# Side-chain replacements in a minibinder against dihydrofolate reductase

The target is dihydrofolate reductase from Planctomycetota.

Target sequence: MLIAIVASTPDGIIGLDQDMPWRLSSDLKRFKALTMGGTLLMGRKTFDSIGRALPGRRTWVLTRNPDWSAEGVTTVSDADAILAESRQRDVYVVGGGEIYRQWLPACDQLWWTRVWANLEGDTRVDLPLDQFRVVSQLSVPMTAKDEYPTDWLRMKRVNA

Starting binder sequence: MKKIKLTQREMIKLVSRLEERYKPSGKFDPQDPSFISPDDPDYELYMDMYEEGLVDAVVDFLS

This is the structural model for those sequences.
């Protein structure tokens, strides 16, 4: 399956100055648990913000620059290769904004960490919420380790 | 109570940098901060992060 994983404010803010404008320890832990054994699909800027290929997952970076490479990374430029991978194992679309805009229309599921914050940001994603239905929801309180209260929403494409 | 000023990306970068710096010696231990030298340029930032209990989730994310 092709699954988008997005952390954003309710109005779609995902970043400020090439950074995430929050600290959410629960979201970091959840990310590993959810994605282990799958394929991560990301843009180069998102890969650079992580700084390495994450163990136990296949790291695919969507780029048209044939000179770019990184240790443990598969570079892809072909949409058909990504769709073929999604038939073999779960492919997690993990950003950034341009990758979400390109791949959200093809995603079977949207896993949304809704961050209850009113923040300024320079990177926004328009989540196509009318194309998905909520199938489960978990509310996570603000704590010393989670700066904002969040909801975790698992959503499936309508008529899928 | 101390208020850490690091963003999530900065915390990921700090832990990643320290893991690489101390990996050849095998000294990096998120359960015991005695691995980091007081002379390390990241010592104060890491100790602040450790004291706030934020290291575990970042190490887990990177592993």
């Amino acid at each position: 399956m092709l699954i988008a994983i997005v952390a954003s404010t309710p109005d779609g803010i995902i970043g400020l100055d090439q950074d995430m404008p929050w600290r959410l320890s629960s979201d970091l832990k959840r990310f590993k648990a959810l994605t282990m054994g799958g394929t991560l699909l990301m843009g180069r800027k998102t890969f650079d913000s992580i700084g390495r290929a994450l163990p136990g997952r296949r790291t695919w970076v969507l780029t048209r620059n044939p000179d770019w490479s990184a240790e443990g990374v598969t570079t892809v430029s072909d949409a058909d290769a990504i769709l073929a991978e999604s038939r073999q194992r779960d492919v997690y679309v993990v950003g950034g904004g341009e990758i979400y805009r390109q791949w959200l229309p093809a995603c079977d599921q949207l896993w949304w960490t809704r961050v209850w914050a009113n923040l300024e940001g320079d990177t926004r994603v328009d989540l196509p919420l009318d194309q998905f239905r909520v199938v489960s929801q978990l509310s996570v309180p603000m704590t010393a380790k989670d700066e904002y209260p969040t909801d975790w929403l698992r959503m499936k494409r309508v008529n899928a | 109570m101390k208020k850490i000023k690091l963003t999530q990306r900065e915390m990921i970068k700090l832990v990643s940098r320290l893991e690489e710096r101390y990996k050849p010696s095998g000294k990096f231990d998120p359960q015991d901060p005695s691995f980091i030298s007081p002379d390390d340029p990241d010592y104060e930032l890491y100790m602040d992060m450790y004291e706030e209990g934020l290291v575990d989730a970042v190490v887990d994310f990177l592993s």

Nothing here has been assayed; all structures and effects on binding are a model's predictions.

## 1. Leu62 to Pro

Incorporating Leu62 to Pro will, by prediction, sharply reduce affinity. Leu62, at the end of the binder's third helix, rests against target Arg52, whereas the mutant cannot be placed reliably on the target. Proline lacks a backbone amide hydrogen and may distort this helix end.

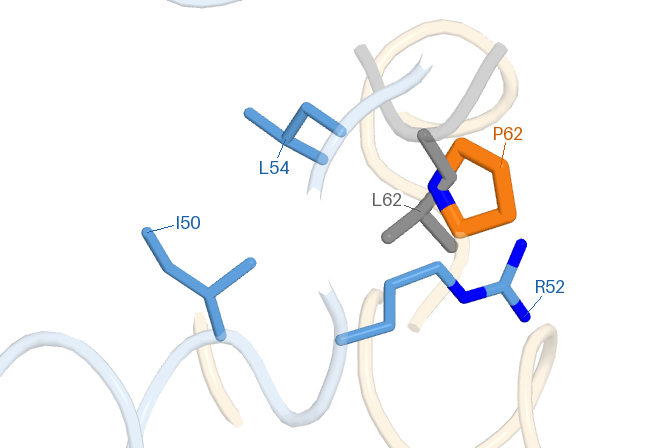
Leu62 to Pro, overlaid on the incumbent's pose near target Ile50, Arg52 and Leu54, with the old side chain gray, the new orange and target residues blue. Only one of the repeated predictions is pictured each time, with dashes for its possible hydrogen bonds; a bond that most other predictions lack is treated as absent in the text.

## 2. Phe61 to Arg

Phe61 to Arg in the binder is expected to lower affinity. The phenylalanine lies against target Leu28, Phe31, Ile50 and Leu54; arginine keeps only Leu28 and Phe31, and binder Asp60 loses its salt bridge to target Lys32. A charged group probably suits this hydrophobic patch poorly.

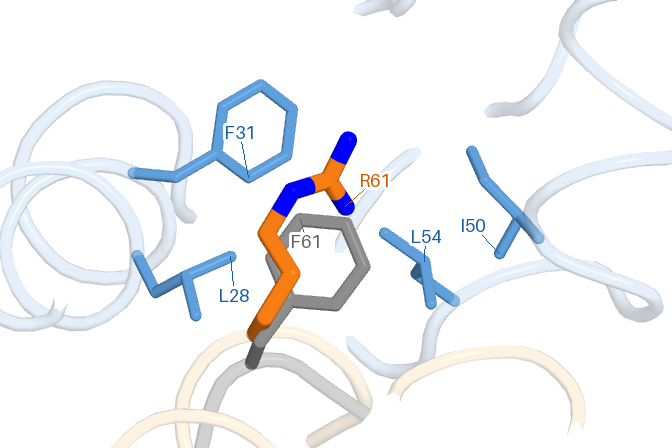
Phe61 to Arg, with target Leu28, Phe31, Ile50 and Leu54.

## 3. Glu20 to Asn

Introducing Glu20 to Asn into the binder keeps its predicted affinity about the same. Neither side chain at this first-helix position holds a stable contact with the target, which plausibly explains the indifference. The incumbent is retained.

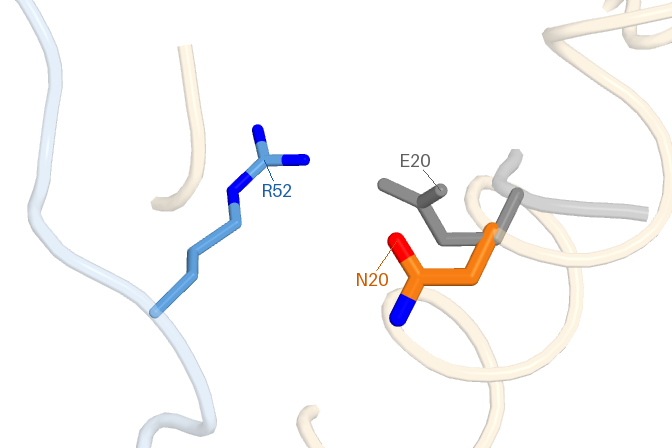
Glu20 to Asn, with target Arg52.

## 4. Gly53 to Ala and Asp56 to Gln

Incorporating Gly53 to Ala and Asp56 to Gln is predicted to reduce affinity. The binder loop at position 53 loses its backbone hydrogen bond to target Lys145, and neutral Gln56 gives up the salt bridge to target Lys29. New salt bridges from binder Lys5 to target Glu147 and binder Glu52 to target Arg23 apparently do not compensate. Neither replacement can be singled out.

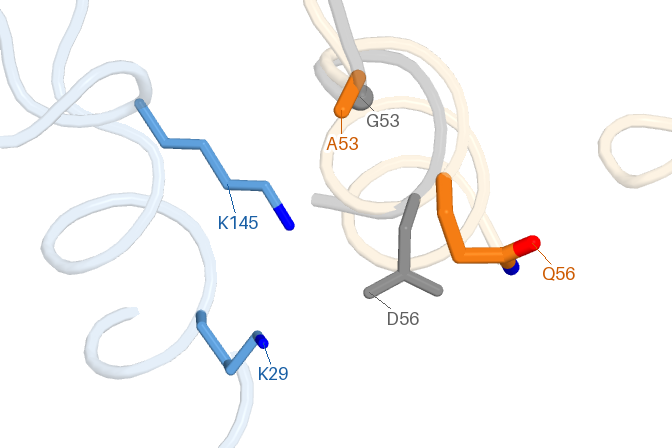
Gly53 to Ala and Asp56 to Gln, with target Lys29 and Lys145.

## 5. Ala57 to Phe and Asp60 to Gln

Ala57 to Phe with Asp60 to Gln, both in the third helix, is expected to lower affinity. Phe57 still meets target Ser25 but trades Lys29 for Leu28. Gln60 keeps the backbone hydrogen bond to target Lys32 without the salt bridge, and binder Asp56 parts from target Lys29. Added bulk, lost charge or both may be responsible.

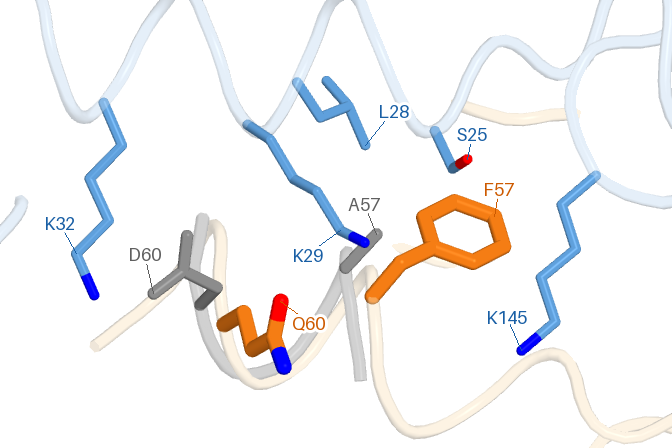
Ala57 to Phe and Asp60 to Gln, with target Ser25, Leu28, Lys29 and Lys32.

## 6. Arg9 to Tyr

Introducing Arg9 to Tyr into the first helix raises predicted affinity. Tyrosine preserves arginine's packing against target Asp19 and Ser49, adds Met20, and gains a backbone hydrogen bond to Asp19. Binder Gln8 also forms a main-chain hydrogen bond with target Trp22. The ring probably seats the helix better against this target loop. This mutant becomes the incumbent.

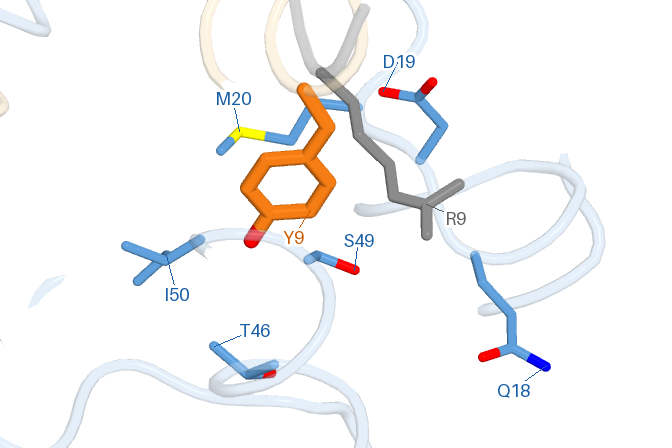
Arg9 to Tyr, with target Asp19, Met20, Ser49 and Ile50.

## 7. Glu10 to Ser and Glu52 to Leu

Incorporating Glu10 to Ser and Glu52 to Leu is computed to boost affinity. Glu10 holds a negative charge near target Asp19; serine removes it and makes a backbone hydrogen bond to that residue. Position 52, in the second helix, only grazes target Lys145 with either side chain. Relieved repulsion is a plausible cause, although the replacements are not separated. Both are carried forward.

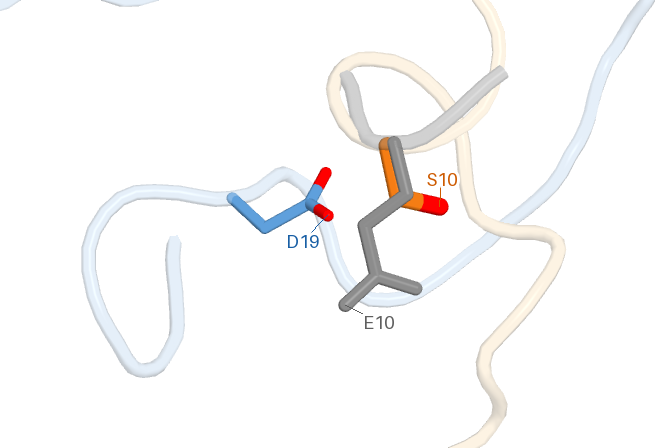
Glu10 to Ser, with target Asp19.

## 8. Thr7 to Phe and Glu19 to Gln

Thr7 to Phe with Glu19 to Gln in the binder is expected to raise affinity. Position 7, just before the first helix, exchanges a hydrogen bond to target Asp19 for broader packing across Asp19, Met20 and Pro21, and binder Gln8 gains backbone hydrogen bonds to that loop. Binder Gln19 offers target Arg52 a hydrogen bond in place of a salt bridge. Better loop coverage may explain the gain, but credit belongs to the pair, which joins the incumbent.

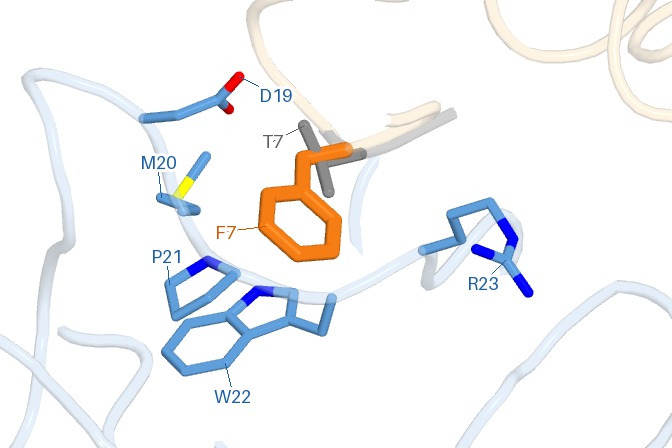
Thr7 to Phe, with the target loop from Asp19 to Arg23.

## 9. Tyr9 to Gly and Ser63 to Arg

Introducing Tyr9 to Gly and Ser63 to Arg greatly lowers predicted affinity, and no dependable binding arrangement emerges. Glycine removes the ring lying against target Asp19, Met20, Ser49 and Ile50, and may loosen the helix. Arginine adds positive charge where the binder's terminal serine hydrogen-bonds to target Lys32. Either change could be damaging.

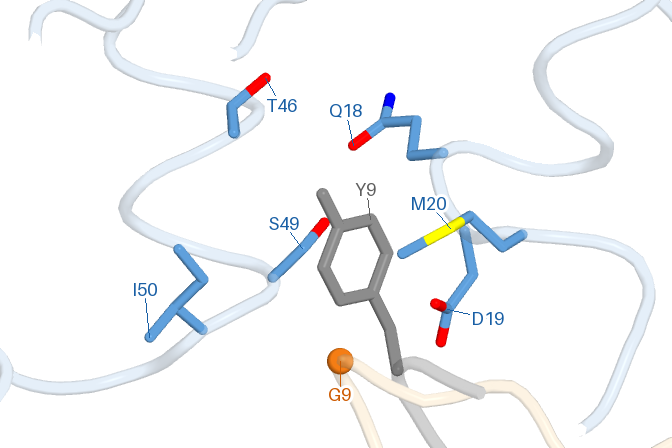
Tyr9 to Gly, with target Asp19, Met20, Ser49 and Ile50.

## 10. Phe61 to Leu

Incorporating Phe61 to Leu will, according to the model, boost affinity. Leucine keeps target Phe31 and Leu54, exchanges Leu28 for Lys32, and gains a backbone hydrogen bond to target Arg57. Binder Ser16 and Gln19 lose their hydrogen bonds to target Arg52. Set beside the arginine result, this suggests that the patch prefers a hydrophobic side chain, with the smaller one fitting better. Leu61 is adopted.

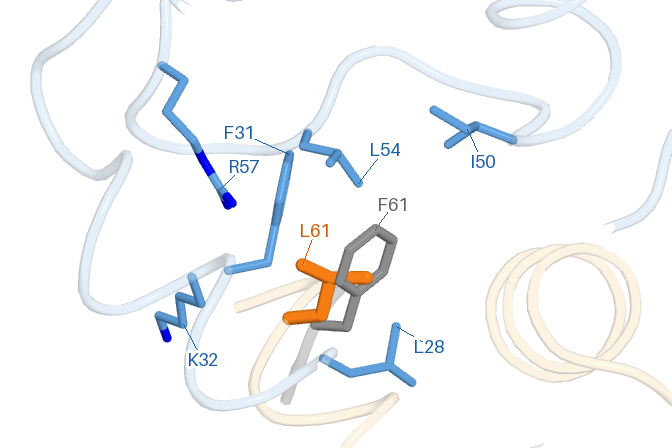
Phe61 to Leu, with target Leu28, Phe31, Lys32, Leu54 and Arg57.

## 11. Phe7 to Lys and Gln19 to Asp

Phe7 to Lys with Gln19 to Asp in the binder is expected to lower affinity. Phe7 spans target Asp19, Pro21, Trp22 and Arg23; lysine packs against only Pro21 and Trp22 and brings like charge near Arg23. Two salt bridges appear, from binder Lys7 to target Glu147 and binder Asp19 to target Arg52, yet seemingly fail to offset the poorer fit along the loop.

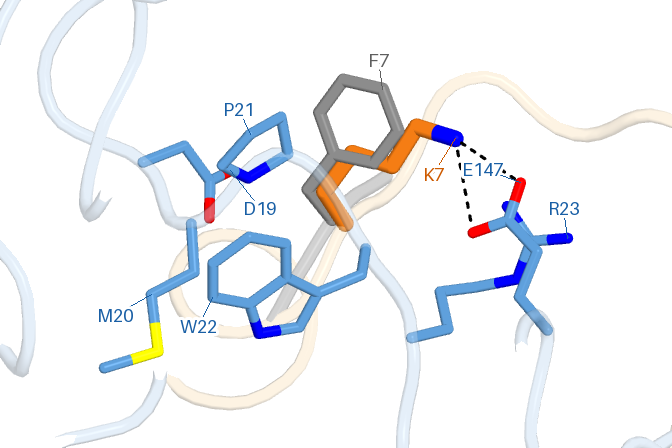
Phe7 to Lys, with target Asp19, Pro21, Trp22, Arg23 and Glu147.

## 12. Gln8 to Asn

Introducing Gln8 to Asn into the binder markedly lowers its predicted affinity. Gln8 hydrogen-bonds with target Asp19, Met20, Trp22 and Leu24, and packs against Met20, Trp22, Leu24 and Leu28. Asparagine, one methylene shorter, retains most of this but loses the main-chain bond to Met20 and the packing against Leu24. So large a penalty for modest losses suggests that reach matters here.

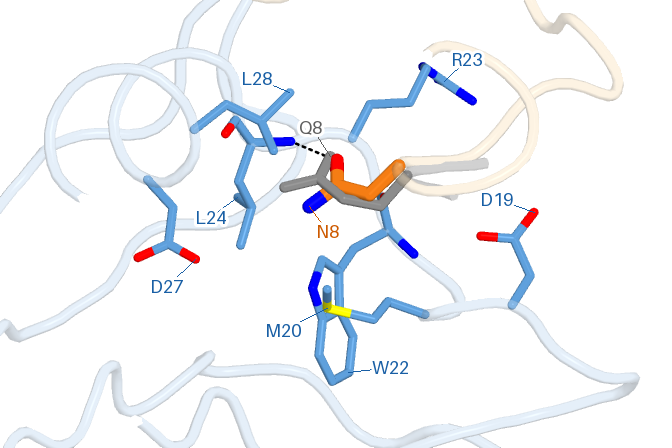
Gln8 to Asn, with target Asp19, Met20, Trp22, Leu24 and Leu28.

## 13. Phe7 to Thr and Leu61 to Phe

Incorporating Phe7 to Thr and Leu61 to Phe, both starting residues, is predicted to reduce affinity. Threonine hydrogen-bonds to target Asp19 but packs only against Pro21. Phe61 regains target Leu28 while losing Lys32 and the backbone bond to Arg57. The result agrees with the earlier gain from Leu61, but does not isolate position 7.

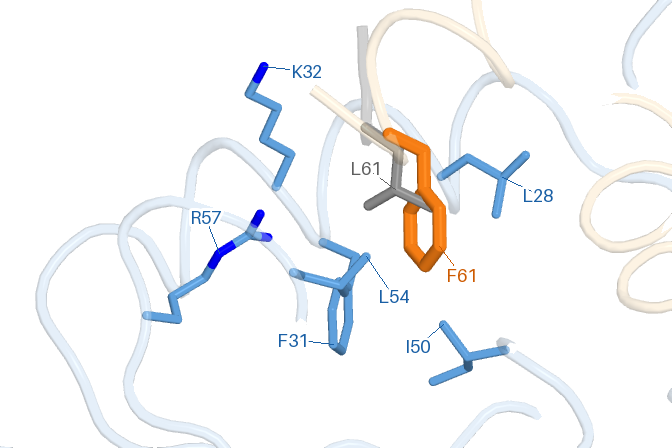
Leu61 to Phe, with target Leu28, Phe31, Lys32, Leu54 and Arg57.

## 14. Leu52 to Asp

Leu52 to Asp in the binder is expected to lower affinity substantially. Leucine merely brushes target Ala144 and Lys145, whereas aspartate forms a salt bridge with target Arg23. Binder Ile4 loses contact with that arginine, and binder Lys5 brings like charge near it. The bridge may disturb the binder's N-terminal segment, although the contacts do not fully explain so large a loss.

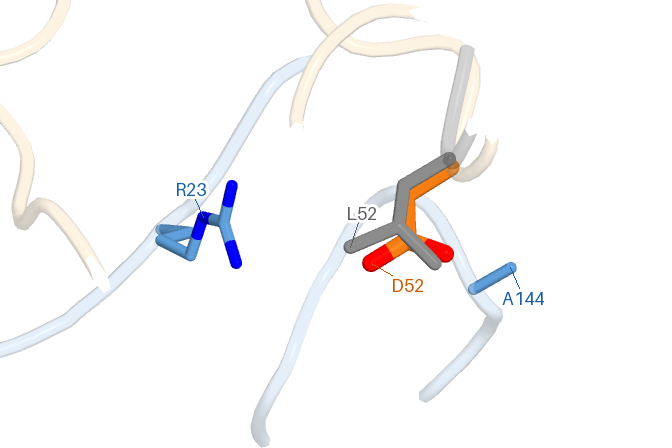
Leu52 to Asp, with target Arg23 and Ala144.

## 15. Lys3 to Met and Ser63 to Asn

Introducing Lys3 to Met and Ser63 to Asn strongly lowers predicted affinity. Methionine cannot maintain the salt bridge from Lys3 to target Glu147, and asparagine loses serine's hydrogen bonds to target Lys32. Both ends of the binder thus give up polar anchors, and their separate costs are unknown.

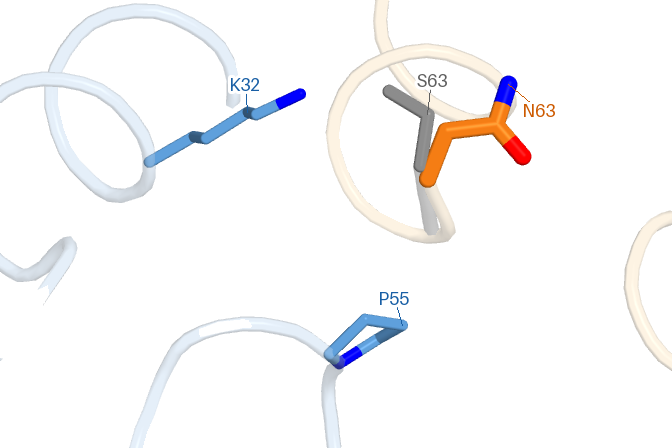
Ser63 to Asn, with target Lys32 and Pro55.

## 16. Ser16 to Val and Asp56 to Leu

Incorporating Ser16 to Val and Asp56 to Leu is computed to reduce affinity severely, leaving the binder's placement uncertain. In the incumbent, Ser16 has only marginal contact with target Arg52, as does Asp56 with target Lys29, so lost contacts explain little. Hydrophobic side chains may be unsuitable beside these charged residues.

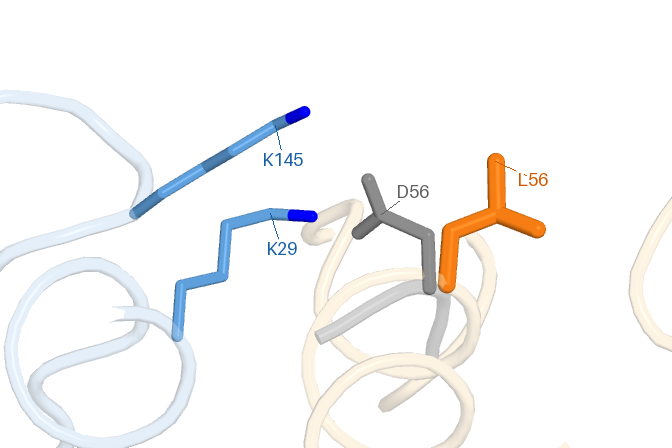
Asp56 to Leu, overlaid on the incumbent's pose, with target Lys29 and Lys145.

## The resulting design

The best design is mutant 10, which carries Phe7, Tyr9, Ser10, Gln19, Leu52 and Leu61. It is predicted to bind far better than the starting binder, with a confidently modelled interface.

Final binder sequence: MKKIKLFQYSMIKLVSRLQERYKPSGKFDPQDPSFISPDDPDYELYMDMYELGLVDAVVDLLS

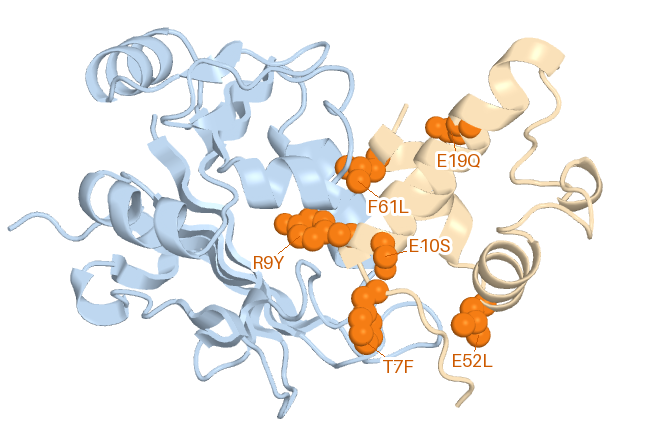
The whole final complex, with the target pale blue, the binder pale orange and side chains that differ from the start as orange spheres.

## What the target wants from a binder

The predictions favor an interface carried by two regions. Binder positions 7 to 10 engage the target stretch from Asp19 to Leu24, best with aromatic rings at 7 and 9, a full-length glutamine at 8 and a small neutral residue at 10. At the other end, position 61 meets target Phe31 and Leu54, where leucine outperforms phenylalanine and arginine does worse than phenylalanine. Around it, the favored designs keep a small Ala57, an acidic Asp60 and Ser63 facing target Lys32, and Asp56; they also keep Lys3, which pairs with target Glu147. The preferences at 8, 9 and 61 rest on single replacements, while the others are inferred from pairs.

The predictions disfavor proline at 62, aspartate at 52 and, less certainly, like charge beside target Asp19 or Arg23. A new salt bridge is no guarantee of improvement, since several appear in mutants predicted to bind more weakly.